# Antibody Fv variants against DivK

The starting design was an antibody Fv modelled against a helical face and the adjoining loops of DivK, the polar-differentiation response regulator. All complexes described here were computed, and the binding outcomes are predictions drawn from them rather than measurements.

Target sequence: MIENKLVIAVVDDDSRLLESMEDLLESTGYMARCFSSPVSLLTRGLGGIDLVITDIGMPDINGFELREIVQEVRPDIPVFLITGRHEIADQERAQGITGFFRKPFDGQALLAAIGEALHKRRMEGGHEN

Starting design: VH: QITLKESGPTLVKPTQTLTLTCTFSGFSFSTSSKKISWIRQPPGKALEWLASIYFFDLKINNPSLKSRLTVTKDTSKNQVVLTMTNMDPVDTATYYCARVPLRYQQKFSPDIWGQGTLVTVSS VL: DIQMTQSPSSLSTSVGDRVTITCRASQDISNKLAWYQQKPGKAPKLLIYAASSLESGVASRFSGSGSGTDFTFTISSLQPEDVATYFCQQRHNGTKTFGQGTKLEIK

Computed backbone of the complex, before any changes:
Amino acid sequence: MIENKLVIAVVDDDSRLLESMEDLLESTGYMARCFSSPVSLLTRGLGGIDLVITDIGMPDINGFELREIVQEVRPDIPVFLITGRHEIADQERAQGITGFFRKPFDGQALLAAIGEALHKRRMEGGHEN
Amino acid sequence: QITLKESGPTLVKPTQTLTLTCTFSGFSFSTSSKKISWIRQPPGKALEWLASIYFFDLKINNPSLKSRLTVTKDTSKNQVVLTMTNMDPVDTATYYCARVPLRYQQKFSPDIWGQGTLVTVSS
Amino acid sequence: DIQMTQSPSSLSTSVGDRVTITCRASQDISNKLAWYQQKPGKAPKLLIYAASSLESGVASRFSGSGSGTDFTFTISSLQPEDVATYFCQQRHNGTKTFGQGTKLEIK
């Protein structure tokens, strides 16, 4: 196995977004794991995952629900929410909630946020995941 | 109408294993009713969360009791089963199962509870 | 581990009075707090979720407020049927801790 890269799970039913996100994340040195649904991620399990990026507007389990589940099982990993519905992102930002991004998003802003969240996680956790 | 009912022994001896069954009706254990939780209440004391199970078989146990607890489901029978090992008199409590619904994005609290079953642990 | 400090532990007051019960969390839990009513021998009943949202079918005299660490539950005008024990419950980061409860009585 080559060096243990930090693993970012990306959940979205849009395959082109998943490809774009994979390219962005892997060009930066992360390993991307892409999932077309929250259930496919949850069936695989959260082991070995360091951060989750998820679309909000998904059937059956939405992104807010997925965040709640991740926080229950792996409270150590950050969850970022993305949405094409700008009014939802704007409402959450007005409430001071962080980790929300609009589609289309600024790739550099996203990468900076990922780096900050993973750095903060390493400083606070100090134990294996 | 949505109901949950706890069943199992009401008297258990110290060191024995307790097995409780939660039987539910009026909903499917599925994406719309996503999680069943087990919660207990010792007489006159605060409620204590024990364990939860999602419809996709993800399980979360209270860390303070983690090694003692097993939760499983049988979707075909509309049942969730709690097993708790090495029972002690301090584990005497009313045991509840409860549904955690999918509601507008910030409601993840148990809303429908069973009537509870008192389990006494004594010699 | 998130500790919930609920006060008072008991309260005796008159029909029609305003009742205030508080919960304080040992760390920031955002709005991830619920309030429950429990009558003797019965299962808890959800009244308030997400700190301030009233559960369907719950009387409008019940309300909740607060965020972060300090939360307040209010009964605007106490009714005889409100005699019960009231609990807060937090759900931050998968942890679930209940307050010790406030026993409410009518004098």
């Amino acid at each position: 196995m080559i060096e243990n890269k930090l693993v970012i799970a990306v959940v979205d039913d849009d395959s082109r977004l998943l490809e774009s996100m994979e390219d962005l994340l892997e060009s930066t040195g992360y390993m991307a794991r892409c999932f077309s649904s929250p259930v496919s991620l949850l069936t695989r399990g959260l082991g070995g995952i360091d951060l989750v990026i998820t679309d909000i507007g998904m059937p059956d389990i939405n992104g807010f629900e997925l965040r709640e589940i991740v926080q229950e099982v792996r409270p150590d990993i950050p969850v970022f929410l993305i949405t094409g519905r700008h009014e939802i992102a704007d409402q959450e930002r007005a409430q001071g909630i962080t980790g929300f991004f609009r589609k289309p998003f600024d790739g550099q802003a996203l990468l900076a946020a990922i780096g900050e969240a993973l750095h903060k996680r390493r400083m606070e956790g100090g134990h294996e995941n | 109408q949505i109901t949950l009912k706890e069943s199992g022994p009401t008297l258990v001896k110290p060191t024995q294993t307790l097995t409780l069954t939660c039987t539910f009706s009026g909903f499917s254990f599925s994406t719309s009713s996503k999680k069943i939780s087990w919660i207990r209440q010792p007489p006159g004391k605060a409620l204590e969360w024990l364990a939860s199970i999602y419809f996709f078989d993800l399980k979360i146990n209270n860390p303070s009791l983690k090694s003692r607890l097993t939760v499983t489901k049988d979707t075909s029978k509309n049942q969730v089963v709690l097993t708790m090992t090495n029972m002690d008199p301090v584990d005497t409590a009313t045991y509840y199962c409860a549904r955690v619904p999918l509601r507008y994005q910030q409601k993840f609290s148990p809303d429908i509870w069973g009537q509870g079953t008192l389990v006494t642990v004594s010699s | 581990d998130i500790q919930m400090t609920q006060s008072p532990s008991s309260l005796s007051t008159s029909v029609g009075d305003r009742v205030t019960i508080t919960c304080r969390a040992s760390q920031d839990i955002s709005n991830k707090l619920a309030w429950y009513q429990q009558k003797p021998g019965k299962a808890p009943k959800l009244l308030i979720y997400a700190a301030s949202s009233l559960e369907s079918g719950v009387a409008s005299r019940f309300s909740g407020s607060g965020s972060g660490t300090d939360f307040t539950f209010t009964i605007s005008s106490l009714q005889p049927e409100d005699v019960a024990t009231y609990f807060c419950q937090q759900r931050h980061n998968g942890t679930k801790t209940f307050g010790q409860g406030t026993k409410l009585e009518i004098k």

Binder residues carry H: for the heavy chain or L: for the light chain, and residues without a prefix belong to DivK. Numbering is sequential along each chain and follows no antibody scheme.

CDR-H2 covered a hydrophobic patch, with H:Tyr54, H:Phe55, H:Phe56, H:Leu58 and H:Ile60 spread over Leu42, Ile61, Ile69 and Val73. Beside it, Glu72 formed salt bridges with H:Lys35 and L:Lys96, and Glu68 formed one with L:Arg91. In CDR-H3, H:Leu102 lay against Glu65, H:Gln105 against Phe64 and H:Phe108 against Glu68. L:Lys32 hydrogen-bonded to Gln71, and L:Asn93 rested on Pro75.

## CDR-H3 and CDR-L3 at Glu68 and Pro75

The first mutant, H:F108K, put a flexible, positively charged lysine in place of the ring that lay against Glu68. Modelled in complex with the target, it was seemingly a far weaker binder than the starting design, which remained the running best. No reliable pose emerged, so its contacts were unknown. Lysine might seem a natural partner for glutamate, but the position probably depended more on a broad, nonpolar surface.

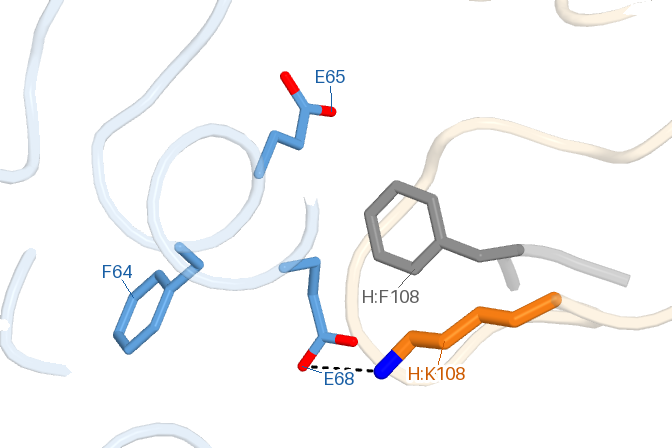
H:F108K is shown with the old side chain in gray, the new one in orange, and target residues Phe64, Glu65 and Glu68 in blue. These views use one predicted model apiece and draw its polar contacts as dashes; the discussion ignores those that don't recur across predictions.

H:F108H exchanged the same phenylalanine over Glu68 for a smaller, more polar ring. By prediction, this was likely a large setback. The mutant could not be placed on DivK with confidence either. Aromatic character alone was apparently insufficient, which suggested that the size and hydrophobicity of phenylalanine mattered.

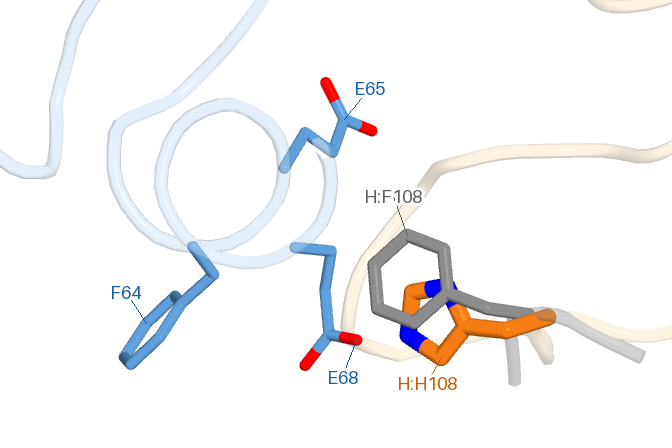
H:F108H is shown with target residues Phe64, Glu65 and Glu68.

In CDR-L3, L:N93I replaced the asparagine resting on Pro75 with a branched, hydrophobic isoleucine. What the swap did, in the prediction, was reduce binding. The pose was too uncertain to show why. Although proline offers a nonpolar surface, isoleucine may have fitted the loop poorly or removed an amide that helped hold its shape.

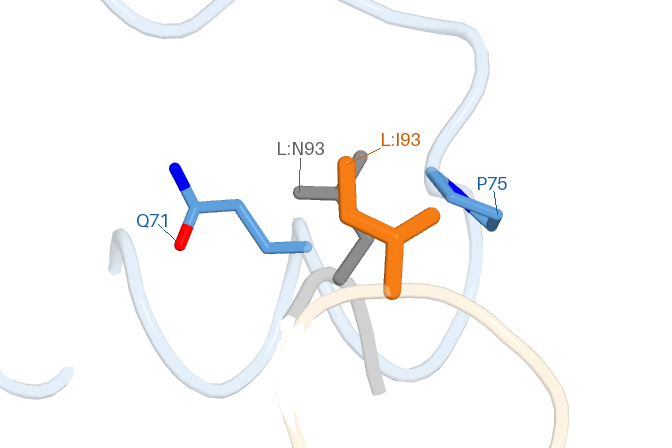
L:N93I is shown with target residues Gln71 and Pro75.

## CDR-H2 over Ile69, Glu72 and Val73

H:L58Y introduced a tyrosine where leucine had touched Val73. The thing to know about this swap was that it left the computed interaction about the same, and it was not kept. The tyrosine also lay against Val73, so the site seemed to accept either side chain as nonpolar cover and to gain nothing from the extra bulk.

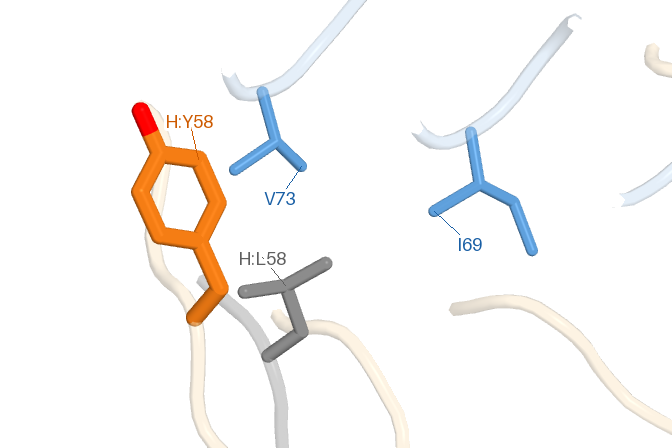
H:L58Y is shown with target residues Ile69 and Val73.

H:Y54N put asparagine in place of a tyrosine that leaned on Ile69 and Glu72 and hydrogen-bonded to the latter. Compared with the running best, it produced far looser predicted binding. The model gave no dependable arrangement of the complex. Asparagine can donate a hydrogen bond, but it probably lacked both the reach to Glu72 and the surface to cover Ile69.

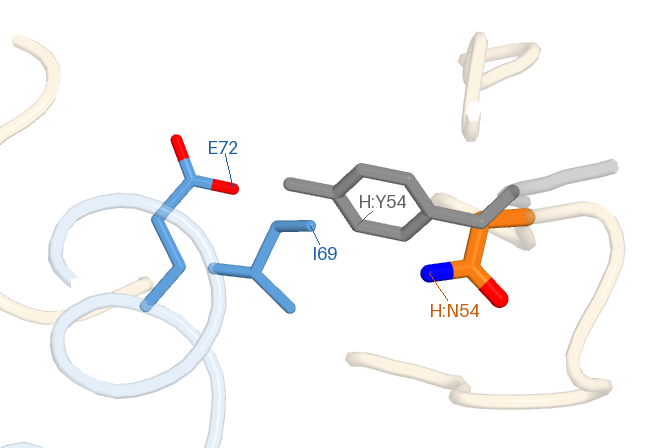
H:Y54N is shown with target residues Ile69 and Glu72.

H:Y54T replaced that tyrosine, the partner of Ile69 and Glu72, with threonine, which also carries a hydroxyl. The computed binding outlook was strongly negative, and again the pose was unresolved. A hydroxyl so close to the backbone presumably could not stand in for one at the tip of a ring. Both swaps suggested that tyrosine supplied packing and reach together.

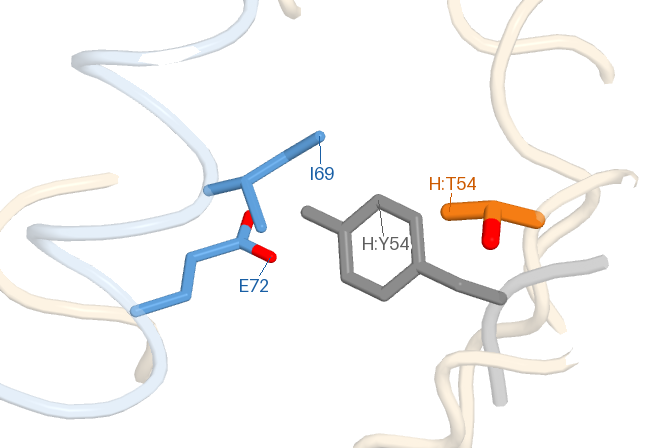
H:Y54T is shown with target residues Ile69 and Glu72.

## The CDR3 loops along the Phe64 to Glu72 helix

H:R103N changed a CDR-H3 arginine with no steady target contact to a short, neutral asparagine. In the modelled complex, this mutant was seemingly a stronger binder, and it became the running best. The backbone of H:Asn103 hydrogen-bonded to Glu65. Elsewhere, H:Lys34 came against Ile61, while H:Gln106 gained packing with Phe64 and a hydrogen bond to Arg67. Because the new contacts came from the backbone and from other residues, the benefit probably lay in how the loop settled.

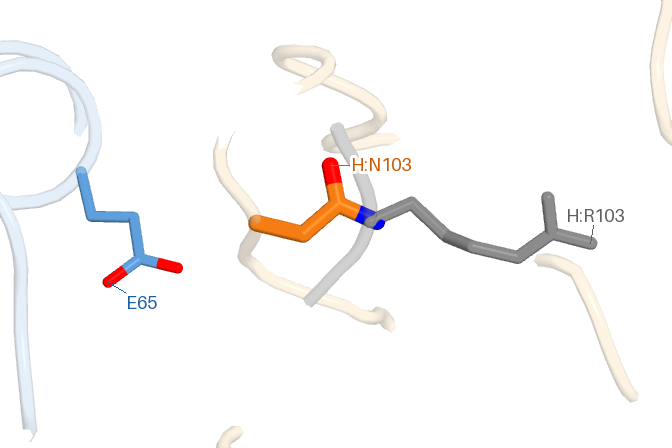
H:R103N is shown with target residue Glu65.

On that background, H:Q106E turned an amide into a carboxylate of similar size. The glutamine had touched Phe64 and hydrogen-bonded to Arg67 and the backbone of Arg93. The swap was likely a major setback for predicted binding, and it yielded no trustworthy pose. The neighboring arginines might have been expected to welcome an acid, so the old contacts did not readily explain the result. One possibility was that a negative charge was costly beside Phe64, on a face already rich in acidic residues.

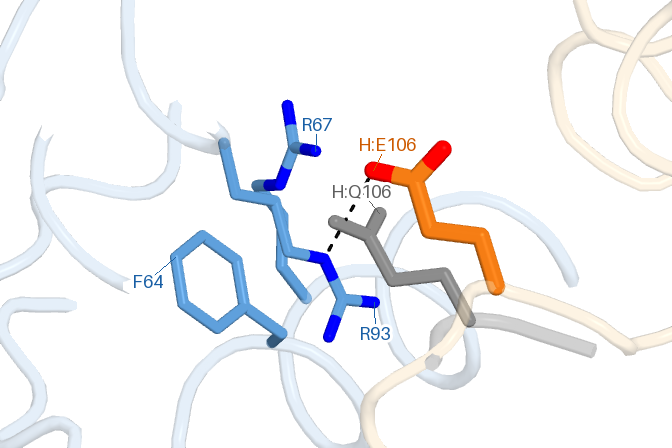
H:Q106E is shown with target residues Phe64, Arg67 and Arg93.

H:F108K was then tried in the presence of H:Asn103, where the phenylalanine contacted Phe64, Glu65 and Glu68. Its effect, basically, was to cut predicted binding sharply. As before, the complex had no well-defined pose. Even with two glutamates at hand, a positive charge apparently could not make up for the packing of the ring.

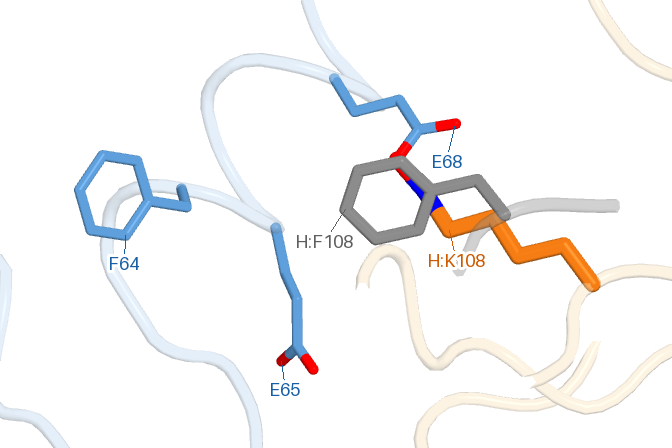
H:F108K, on the H:R103N background, is shown with target residues Phe64, Glu65 and Glu68.

L:G94K added a long, basic side chain at a CDR-L3 glycine that only grazed Gln71 and Glu72. The main point was that predicted binding stayed about where it was, so the running best kept its glycine. The lysine merely brushed Glu72 and Val73, with no salt bridge. Across the interface, H:Lys34 lost its hydrogen bond to the Asp60 backbone, its packing with Ile61 and its salt bridge to Glu65. The contacts did not explain why those losses cost so little.

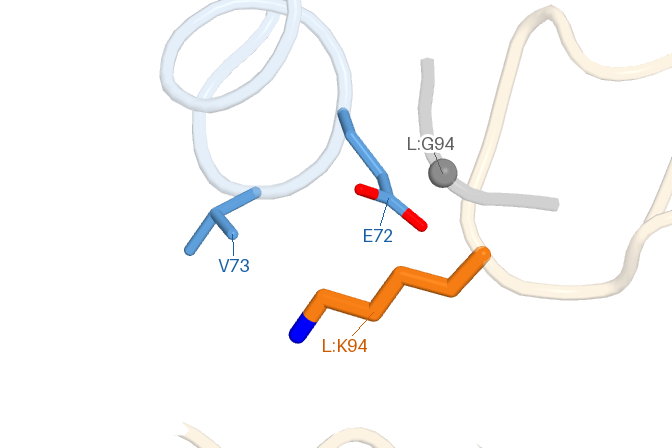
L:G94K is shown with target residues Glu72 and Val73, with the old binder laid onto the new pose.

H:Q105G removed the side chain of a CDR-H3 glutamine that by then made only glancing contact with Arg93. Set against the running best, it gave tighter predicted binding and was carried forward with H:R103N. The glycine itself only skimmed Phe64, Glu65 and Glu68. However, the backbone of H:Tyr104 gained a hydrogen bond to Glu65 and H:Phe108 reached Ile69, while H:Gln106 let go of Phe64 and Arg67. The small size and backbone freedom of glycine probably let the loop lie more favorably along the helix.

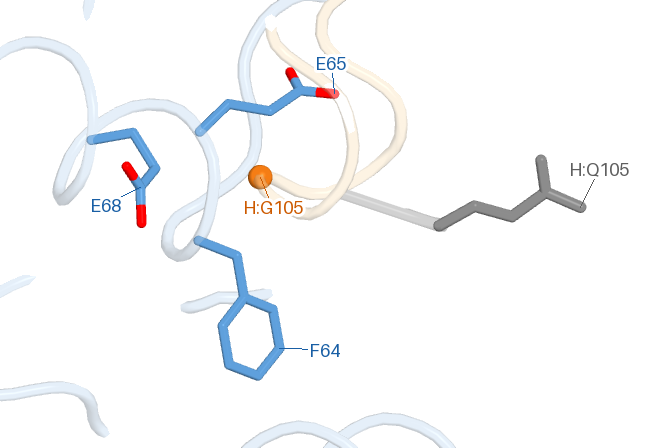
H:Q105G is shown with target residues Phe64, Glu65 and Glu68, with the old binder superposed on the new pose.

## The heavy-chain rim near Asp60 and Arg93

In CDR-H1, H:S33R put arginine at a serine that had no consistent contact with DivK. The predicted outlook for binding was strongly negative, and the swap was dropped. Yet the arginine hydrogen-bonded to the Asp60 backbone, lay against Asp60, Ile61 and Glu65, and formed a salt bridge with Glu65. H:Phe55 also regained packing with Ile61. In exchange, H:Lys34 lost its bond to the Asp60 backbone, H:Leu102 left Glu65 and H:Phe108 left Ile69. The arginine seemed to have made its contacts by displacing more valuable ones.

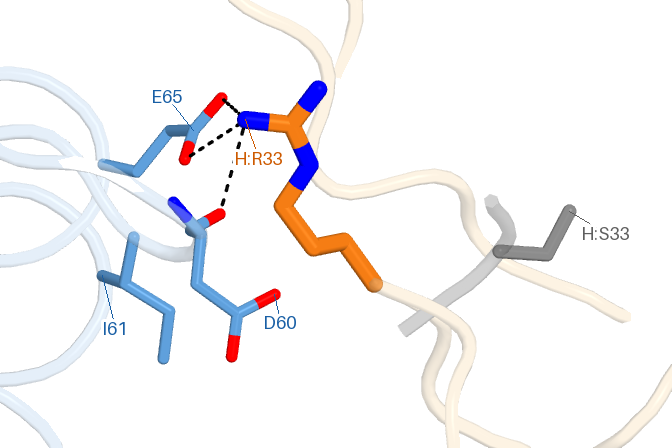
H:S33R is shown with target residues Asp60, Ile61 and Glu65.

H:Q106L placed leucine at the CDR-H3 glutamine, which now rested against Arg93. Modelled with the target, the mutant was seemingly no different as a binder and was not kept. The leucine made no lasting contact, so the glutamine appeared dispensable in this loop arrangement. That fitted the idea that H:Q106E had suffered from its charge, although the two swaps were made on different backgrounds.

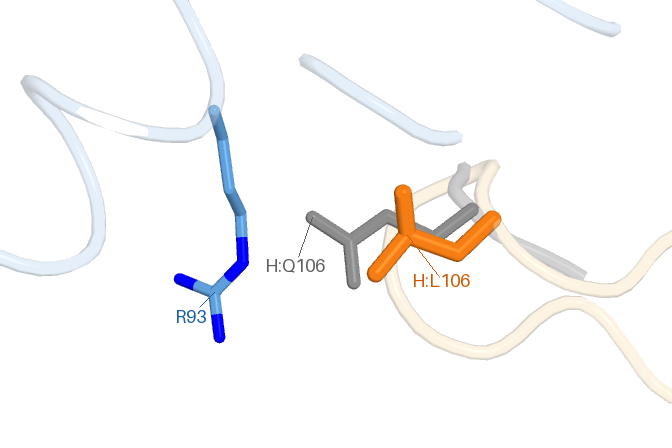
H:Q106L is shown with target residue Arg93.

H:F55Y added a hydroxyl to a CDR-H2 ring that only lightly touched Val39 and Ile61. By prediction it was likely an improvement, and it became the running best. H:Tyr55 hydrogen-bonded to Asp60. The hydroxyl probably gave a loosely engaged ring a polar anchor while adding little bulk.

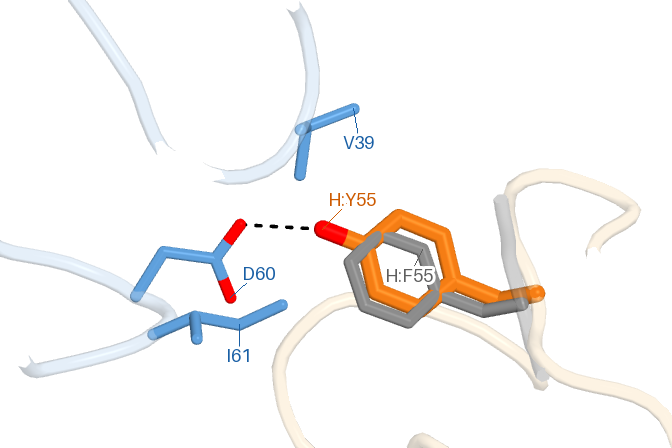
H:F55Y is shown with target residues Val39, Asp60 and Ile61.

## The whole interface

The best design overall was H:F55Y/H:R103N/H:Q105G. It was predicted to bind far better than the starting design, and its interface was modelled with confidence.

Final design: VH: QITLKESGPTLVKPTQTLTLTCTFSGFSFSTSSKKISWIRQPPGKALEWLASIYYFDLKINNPSLKSRLTVTKDTSKNQVVLTMTNMDPVDTATYYCARVPLNYGQKFSPDIWGQGTLVTVSS VL: DIQMTQSPSSLSTSVGDRVTITCRASQDISNKLAWYQQKPGKAPKLLIYAASSLESGVASRFSGSGSGTDFTFTISSLQPEDVATYFCQQRHNGTKTFGQGTKLEIK

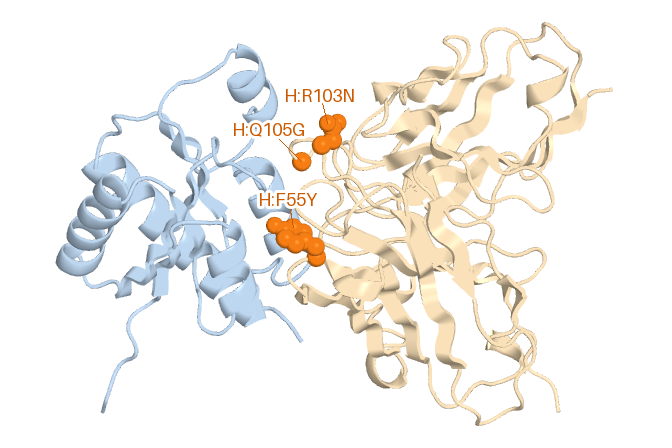
The final complex is shown with DivK in pale blue, the binder in pale orange, and the positions changed by H:F55Y/H:R103N/H:Q105G as orange spheres.

The predictions favored a binder with large aromatic residues against the helix: phenylalanine at H:108 over Glu68 and Ile69, and tyrosine at H:54 to cover Ile69 and bond to Glu72. Nonpolar cover continued through H:Phe56 on Val39, Leu42 and Ile61, and through H:Ile60 and either leucine or tyrosine at H:58 on Val73. Basic residues met the glutamates, with H:Lys35 and L:Lys96 at Glu72 and L:Lys32 and L:Arg91 at Glu68, though no swap tested these salt bridges.

In CDR-H3, the models preferred asparagine at H:103 and glycine at H:105. With those in place, H:Tyr104 offered its backbone to Glu65, lay against Asn62, Phe64 and Arg93, and hydrogen-bonded to Asp90. At the rim, they preferred tyrosine at H:55 as a hydrogen-bond donor to Asp60, alongside H:Thr31 and H:Lys34.

The predictions disfavored smaller polar or charged replacements at H:54 and H:108, glutamate at H:106 and isoleucine at L:93. They also gave no support to adding positive charge simply because this face is acidic, since it made little difference at L:94 and was very costly at H:33 and H:108.